Side-chain changes in a nanobody against a phage tail fibre assembly protein

The target, a Caudovirales tail fibre assembly protein from bacteria: MVISTLIDYVRTAEDDIAEAEAKKAELRLMADSKIAPLHDAVSLGIATDEETASYDNWRKFRVLLNRVDTAIAPDIN

The starting nanobody: QVQLQESGGGLVQPGGSLRLSCAASGRPIEDDAVSWFRQAPGKEREFVATAIWSSGDTFYADSVQGRFTVSRDNAKNTVYLQMNSLKPEDTAVYYCAIILRLSGGKYSFYWGQGTQVTVSS

Predicted structure:
Amino acid sequence: MVISTLIDYVRTAEDDIAEAEAKKAELRLMADSKIAPLHDAVSLGIATDEETASYDNWRKFRVLLNRVDTAIAPDIN
Amino acid sequence: QVQLQESGGGLVQPGGSLRLSCAASGRPIEDDAVSWFRQAPGKEREFVATAIWSSGDTFYADSVQGRFTVSRDNAKNTVYLQMNSLKPEDTAVYYCAIILRLSGGKYSFYWGQGTQVTVSS
């Protein structure tokens, strides 16, 4: 048994998962906020070419982000 | 566990350039996407740039469009953010975050610790 103090406590998998979940949630909210007004422009048929490209790109990013499983943050040492 | 380390930050004069690097310590990585963010003192973290390598798409915040470029050196498993024509308002801690495809169709997400960029005369 490793004798350690609370100050020296080794990072656990739960700590890594919690950080990953928080960051994923932050990025998901950002992606959602970017997509919402672009969706309006596209669905109303008034999007510029730049808005259409941005809409597609943010949705691709959100698809990839949603595939992330934060419970599988393995140690790869 | 993959740990990302940003590097290349520092002090530069307005109009100057810096190239930030984002690389995994300990193991080569093959990411599907990278995002760069920055946070200035007293401000919320903001989006800077994203590259989705699988589709070849890159996109940038309006404030950096045309000045910053995301790239990757596959041989070194390193992602770069080239920052040209730097302005004082680009002063911030810059972070990278990557999405990795793992075996079995699973994905992981990693983020860096940040590197300080200061643009001042």

The site covers two helical stretches of the target, roughly A20 to K34 and S54 to R67, and the loop from V68 to N77. The binder's framework lies against the first stretch, CDR2 meets the second, and CDR3 reaches both and the loop. Residues are numbered sequentially along each chain, not by an antibody scheme. Every structure and outcome here is a model prediction, not an experimental result. Mutations are always in the binder, and the starting design is the first running best.

1. The mutations are L to F at position 102 and Y to I at position 110, both in CDR3. The old residues only graze target I72 and P74, respectively. In silico, the pair should lower affinity. The mutant has no reliable pose, so contacts cannot explain the loss, and it is dropped.

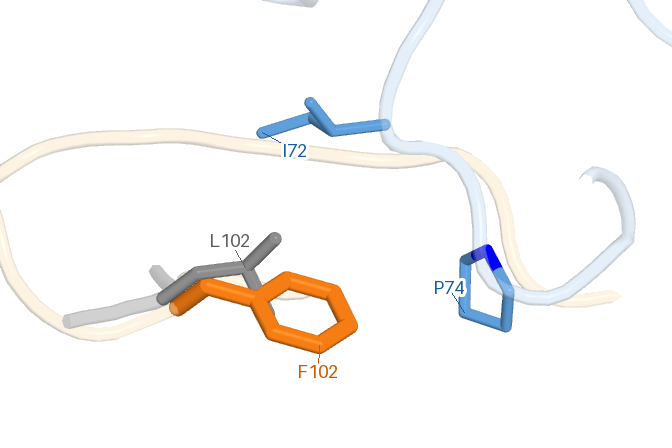
L to F at position 102 near target I72 and P74, with the old side chain gray, the new one orange and target residues blue. Here and below, any dashes link polar atoms that lie close in one sampled model; the discussion ignores those that don't recur across predictions.

2. Next is S to V at position 35, a CDR1 residue with no lasting target contact. The predicted binding outlook is neutral. V35 reaches target F61, but this small hydrophobic contact seems to add little, and S35 stays.

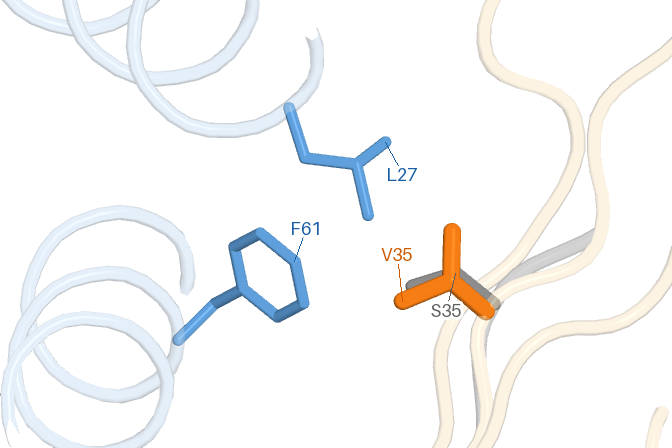
S to V at position 35, with target L27 and F61.

3. Also in CDR1 is R to G at position 27, where the arginine makes no steady contact. With this mutation, the modeled complex holds about as before. The glycine makes none either, though binder S54 gains a hydrogen bond to target N57. The position probably lies outside the interface, and the mutation is not kept.

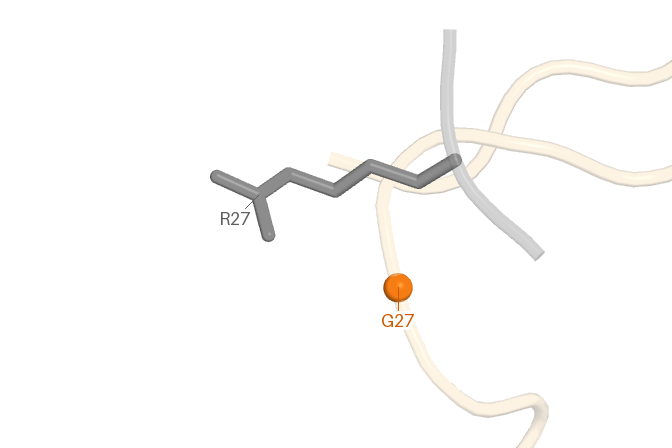
R to G at position 27, with the old binder laid onto the new pose and no target residue close enough to draw.

4. In CDR2, D to N at position 57 replaces an aspartate that brushes target N57. The expected effect on affinity is detrimental. No dependable pose emerges. The mutation removes a negative charge while keeping the shape, so the charge may matter, but the contacts do not show how. Binder D57 stays.

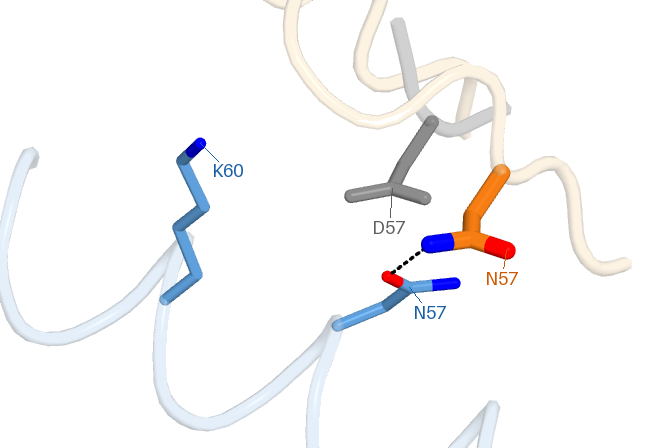
D to N at binder position 57, with target N57 and K60.

5. The mutation F to A at position 59 trims a CDR2 ring that rests on target W58. Relative to the running best, this mutant is predicted to bind far better. A59 touches target M30 and K34 as well as W58, and the backbone of binder T58 gains a hydrogen bond to target K34. The ring probably held the loop away from the helices, whereas a methyl group lets it settle. This becomes the running best.

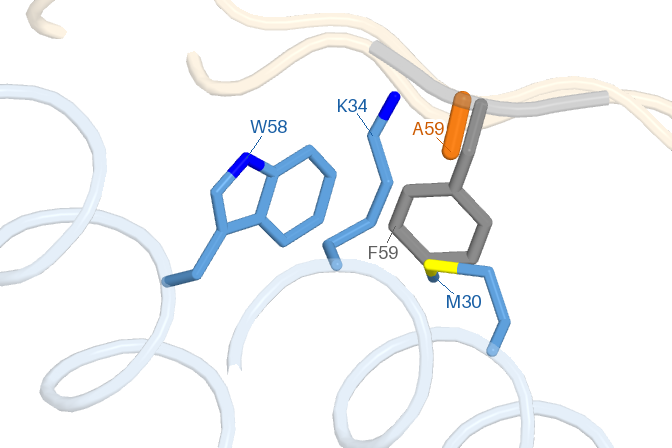
F to A at position 59 beside target M30, K34 and W58, with the old binder laid onto the new pose.

6. Consider Y to E at position 107 in CDR3. The tyrosine lies against target L64, R67 and V68, hydrogen-bonds to R67, and pairs backbone to backbone with D69. As modeled, the mutation greatly impairs binding. E107 keeps the backbone bond but loses the L64 contact and the bond to R67. The pose shifts, and binder R45 loses its backbone bond to target K23. An acid near an arginine looks attractive, yet it apparently cannot replace the ring's packing. Y107 stays.

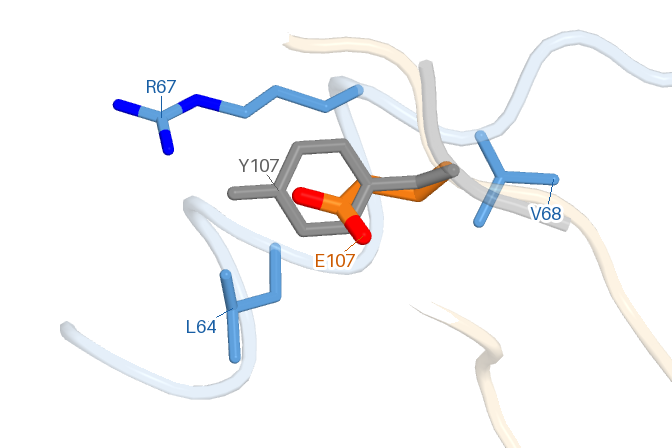
Y to E at position 107, with target L64, R67 and V68.

7. The mutation I to L at position 99 alters a CDR3 residue touching target L64, L65 and V68. In silico, it should raise affinity. L99 trades V68 for F61, while binder I52 gains target F61 and binder W53 gains target N57 and K60. Some contacts go, including the bond from binder Y107 to target R67. Moving the branch one carbon outward probably suits this hydrophobic helix face and helps seat CDR2. The mutation is carried forward.

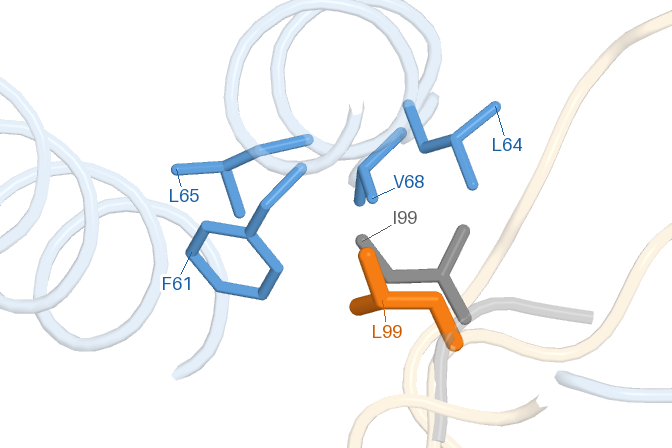
I to L at position 99, with target F61, L64, L65 and V68.

8. Here the mutation is Y to V at position 110, where the tyrosine now leans on target I76. The computed binding outlook is essentially unchanged. V110 has no steady contact, which suggests that the packing on I76 is dispensable. The running best stands.

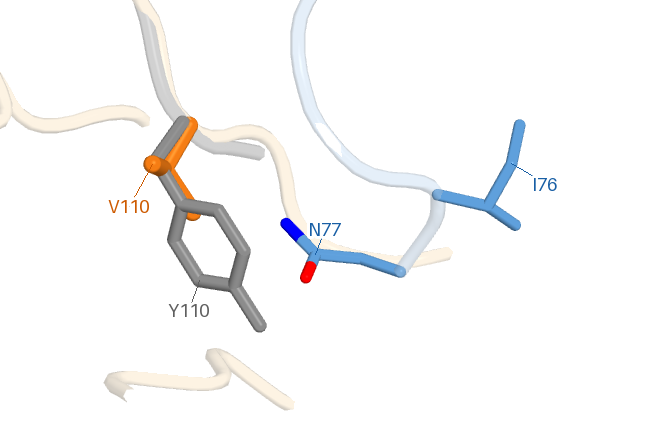
Y to V at position 110, with target I76 and N77.

9. This CDR2 mutant combines I to L at position 52 with S to D at position 55. I52 sits against target N57, W58 and F61, and S55 hydrogen-bonds to target N57. Owing to the pair, the complex is predicted to strengthen. L52 keeps the same partners, and D55 has no stable contact. Leucine may fit the aromatic surface better, but the contacts do not explain the gain, and neither mutation is tested alone. Both enter the running best.

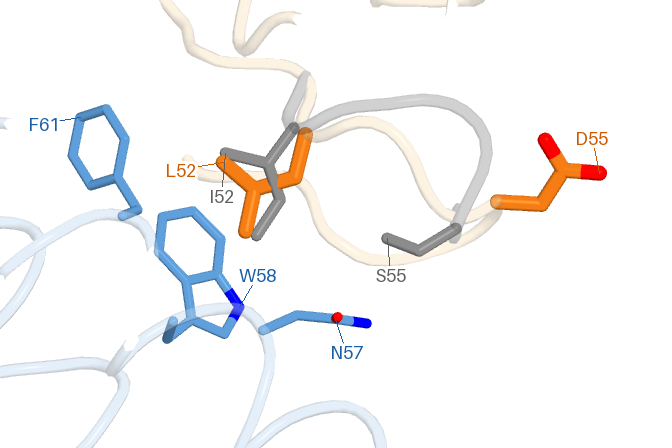
I to L at position 52 and S to D at position 55, with target N57, W58 and F61.

10. In CDR3, L to Y at position 100 changes a residue without a steady partner on the target. No real effect on affinity is expected. Y100 finds no partner either. Binder K106 gains a salt bridge to target D69 and binder F109 reaches target L65, to no evident benefit, so L100 stays.

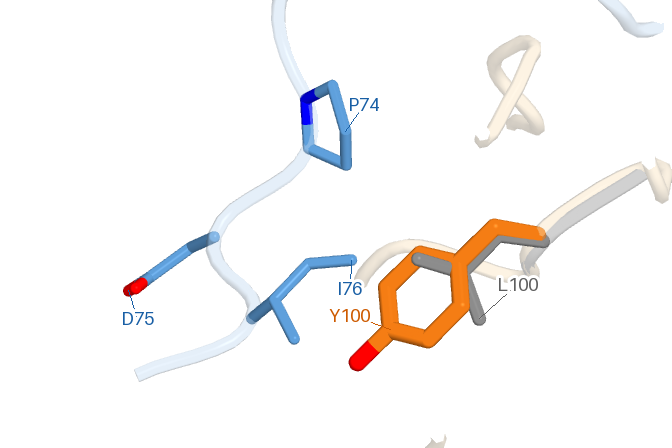
L to Y at position 100, with target P74, D75 and I76.

11. The mutation S to Y at position 108 enlarges a CDR3 residue that skims target V68, I72 and P74. Relative to the running best, predicted binding is about the same. Y108 lies on P74, while binder L99 exchanges target F61 for V68. The gains and losses may cancel, and the mutation is not kept.

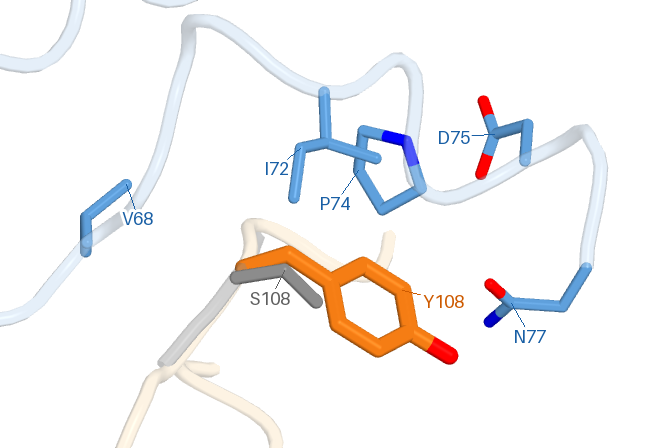
S to Y at position 108, with target V68, I72, P74, D75 and N77.

12. Next comes G to K at position 105, a CDR3 glycine in marginal contact with target R67. In the model, binding appears unaffected. K105 also only grazes R67, so the flexible lysine can probably keep its charge away from the arginine. G105 stays.

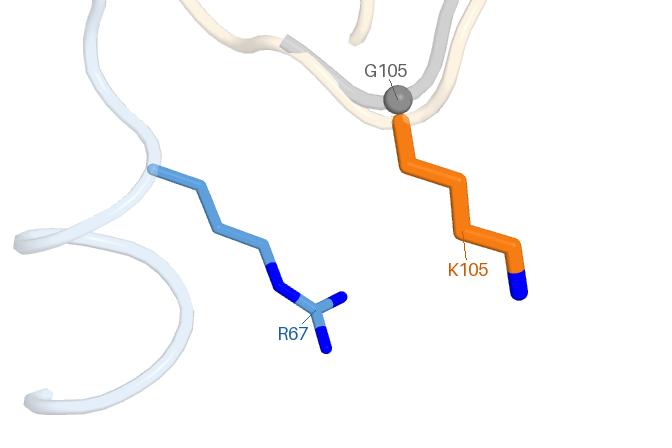
G to K at position 105, with target R67.

13. The mutation F to Q at position 109 replaces a CDR3 ring nestled among target A20, K23, K24, L27 and V68. In silico, it should lower affinity sharply. The mutant cannot be placed on the target with confidence. The ring probably anchors the binder on these nonpolar side chains and lysine stems, a job a polar amide does poorly. F109 stays.

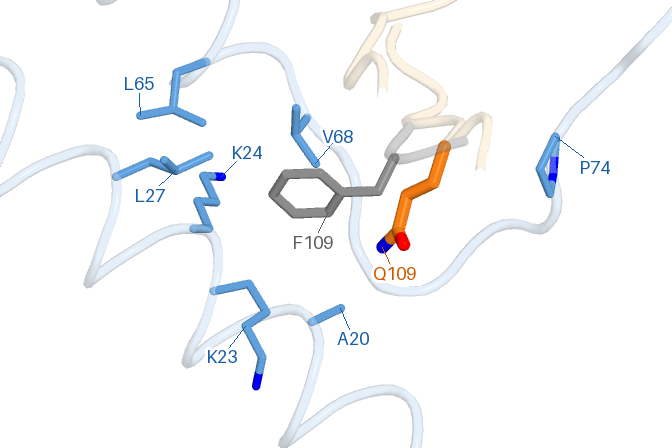
F to Q at position 109 among target A20, K23, K24, L27, L65, V68 and P74, with the mutant laid onto the earlier pose.

14. This mutant has A to M at position 59 and F to W at position 109. A59 touches target M30, K34 and W58, and F109 touches target A20, K23, K24, L27 and V68. The predicted binding outlook is negative. M59 swaps K34 for F61, W109 retains only L27, and binder F47 loses its hold on target E26. Either larger side chain could be crowding a snug site, and the pair is dropped.

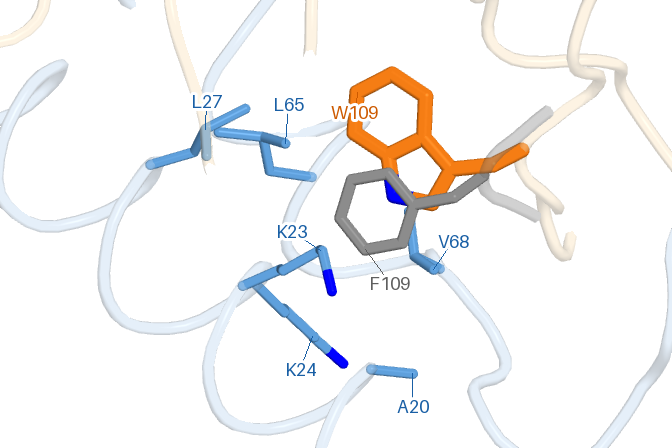
F to W at position 109, with target A20, K23, K24, L27, L65 and V68.

15. The mutations are T to I at position 58 and Y to T at position 107. Binder T58 bonds through its backbone to target K34, while Y107 covers target L64, R67 and V68 and has backbone bonds to R67 and D69. Owing to the pair, the modeled complex weakens greatly. The pose shifts and I58 loses the K34 bond. T107 keeps its packing partners and bonds to the L64 backbone, but loses the backbone bond to R67. A need for the ring would agree with mutant 6, though position 58 may share the blame. Neither is kept.

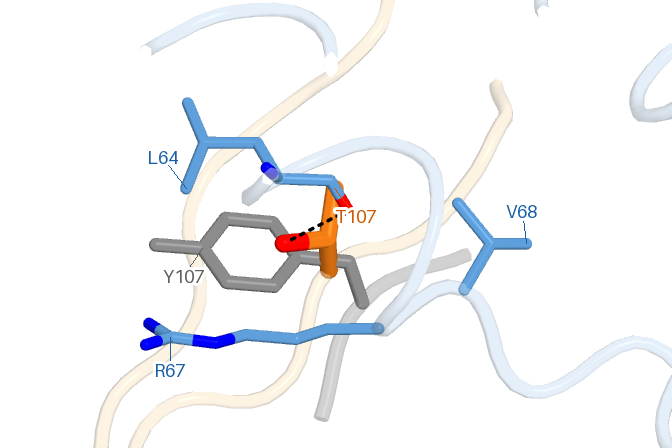
Y to T at position 107, with target L64, R67 and V68.

16. Now take L to F at position 52, where the leucine meets target N57, W58 and F61. The expected effect on affinity is strongly detrimental. F52 has the same partners, but its neighbors suffer: binder T50 loses target M30, binder D57 loses target W58, and binder T58 loses its bond to target K34. The ring probably props CDR2 away from a site that accepts isoleucine or leucine. L52 stays.

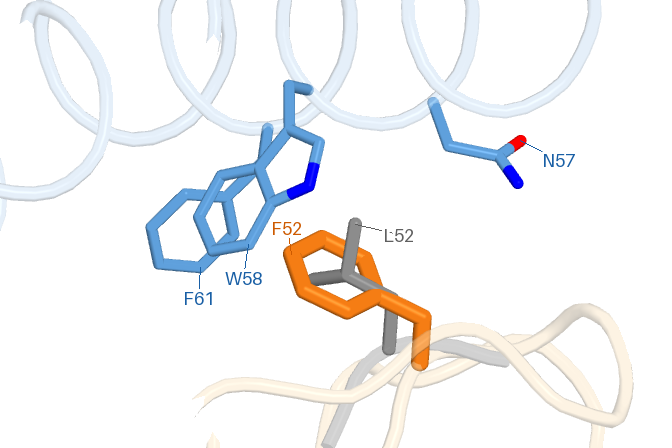
L to F at position 52, with target N57, W58 and F61.

17. This mutant pairs G to L at position 105 with Y to M at position 110. G105 grazes target R67, and Y110 rests on target I76. Relative to the running best, it is predicted to bind about equally well. L105 packs against R67, M110 has no lasting contact, and binder K106 forms a salt bridge with target D69. The I76 contact again looks dispensable. Neither mutation is kept.

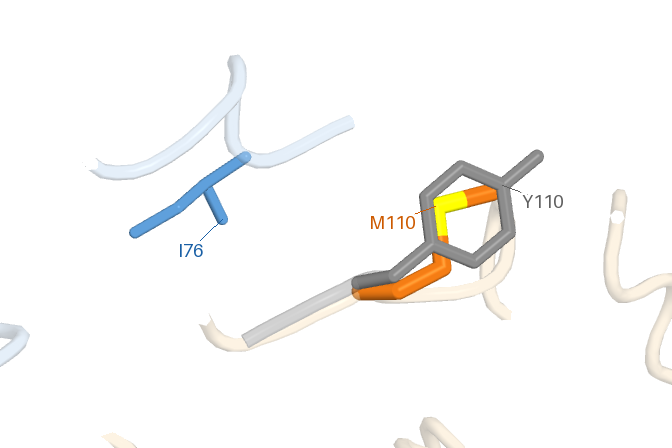
Y to M at position 110, with target I76.

18. Here G to L at position 105 is made alone, again replacing the glycine that grazes target R67. As modeled, it appears to leave binding unaffected. The packing on R67 and the salt bridge from binder K106 to target D69 both return. The previous result is thus unlikely to hide a gain offsetting a loss, and these probably exposed contacts seem to add little. G105 stays.

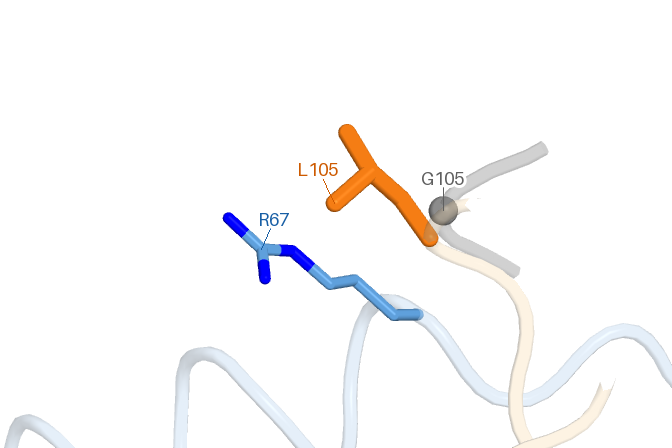
G to L at position 105, with target R67.

19. The mutations are W to T at position 53 and D to Q at position 57, both in CDR2. W53 hydrogen-bonds to target N57 and covers N57, K60 and F61. Binder D57 bonds to target S54 and N57 and touches target W58. In silico, the pair should lower affinity substantially. T53 touches only target N57, and Q57 loses the W58 contact and the bond to target S54. Losing the indole's broad surface could explain this, as could losing the charge, as in mutant 4. The pair is dropped.

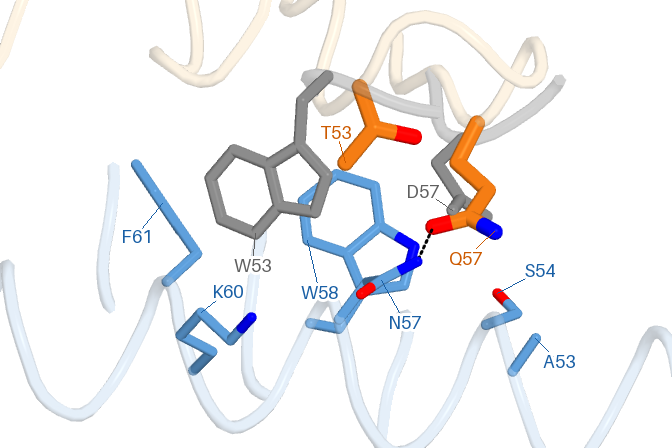
W to T at position 53 and D to Q at position 57, with target A53, S54, N57, W58, K60 and F61.

The best design overall is mutant 9, which carries F to A at position 59, I to L at positions 99 and 52, and S to D at position 55. It is predicted to bind far better than the start, with a confidently modeled interface.

Its sequence: QVQLQESGGGLVQPGGSLRLSCAASGRPIEDDAVSWFRQAPGKEREFVATALWSDGDTAYADSVQGRFTVSRDNAKNTVYLQMNSLKPEDTAVYYCAILLRLSGGKYSFYWGQGTQVTVSS

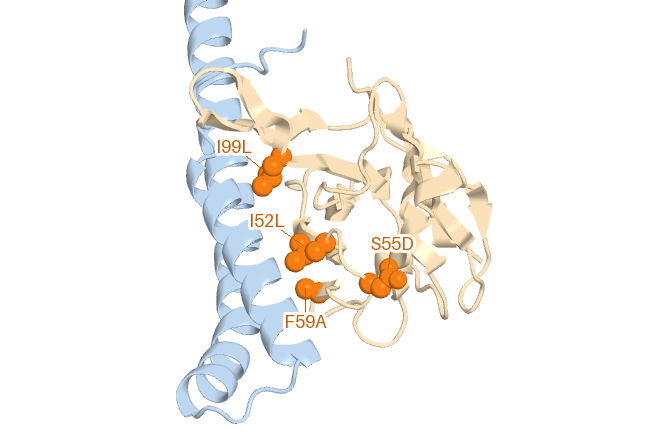
The final complex, with the target pale blue, the binder pale orange and the side chains that differ from the start as orange spheres.

What does this target want? The predictions favor aromatic anchors in CDR3: phenylalanine at binder position 109, against target A20, K23, K24, L27 and V68, and tyrosine at 107, across target L64, R67 and V68. They favor leucine at binder position 99 for target F61, L64 and L65. In CDR2, they favor a small residue at 59, letting the loop approach target M30, K34 and W58, and an aliphatic one at 52. Binder W53 and D57 are best retained, although the evidence for W53 comes only from a double mutant. Framework F37, R45, F47 and W111 cover the target's first helix but remain untested.

The predictions argue against rings at binder positions 52 and 59, polar replacements for the anchors at 107 and 109, and amides in place of the acid at 57. Positions 27, 35, 100, 105, 108 and 110 tolerate the single mutations tried but offer no clear gain. On this target, close fit against the helices appears to matter more than extra contacts at the rim.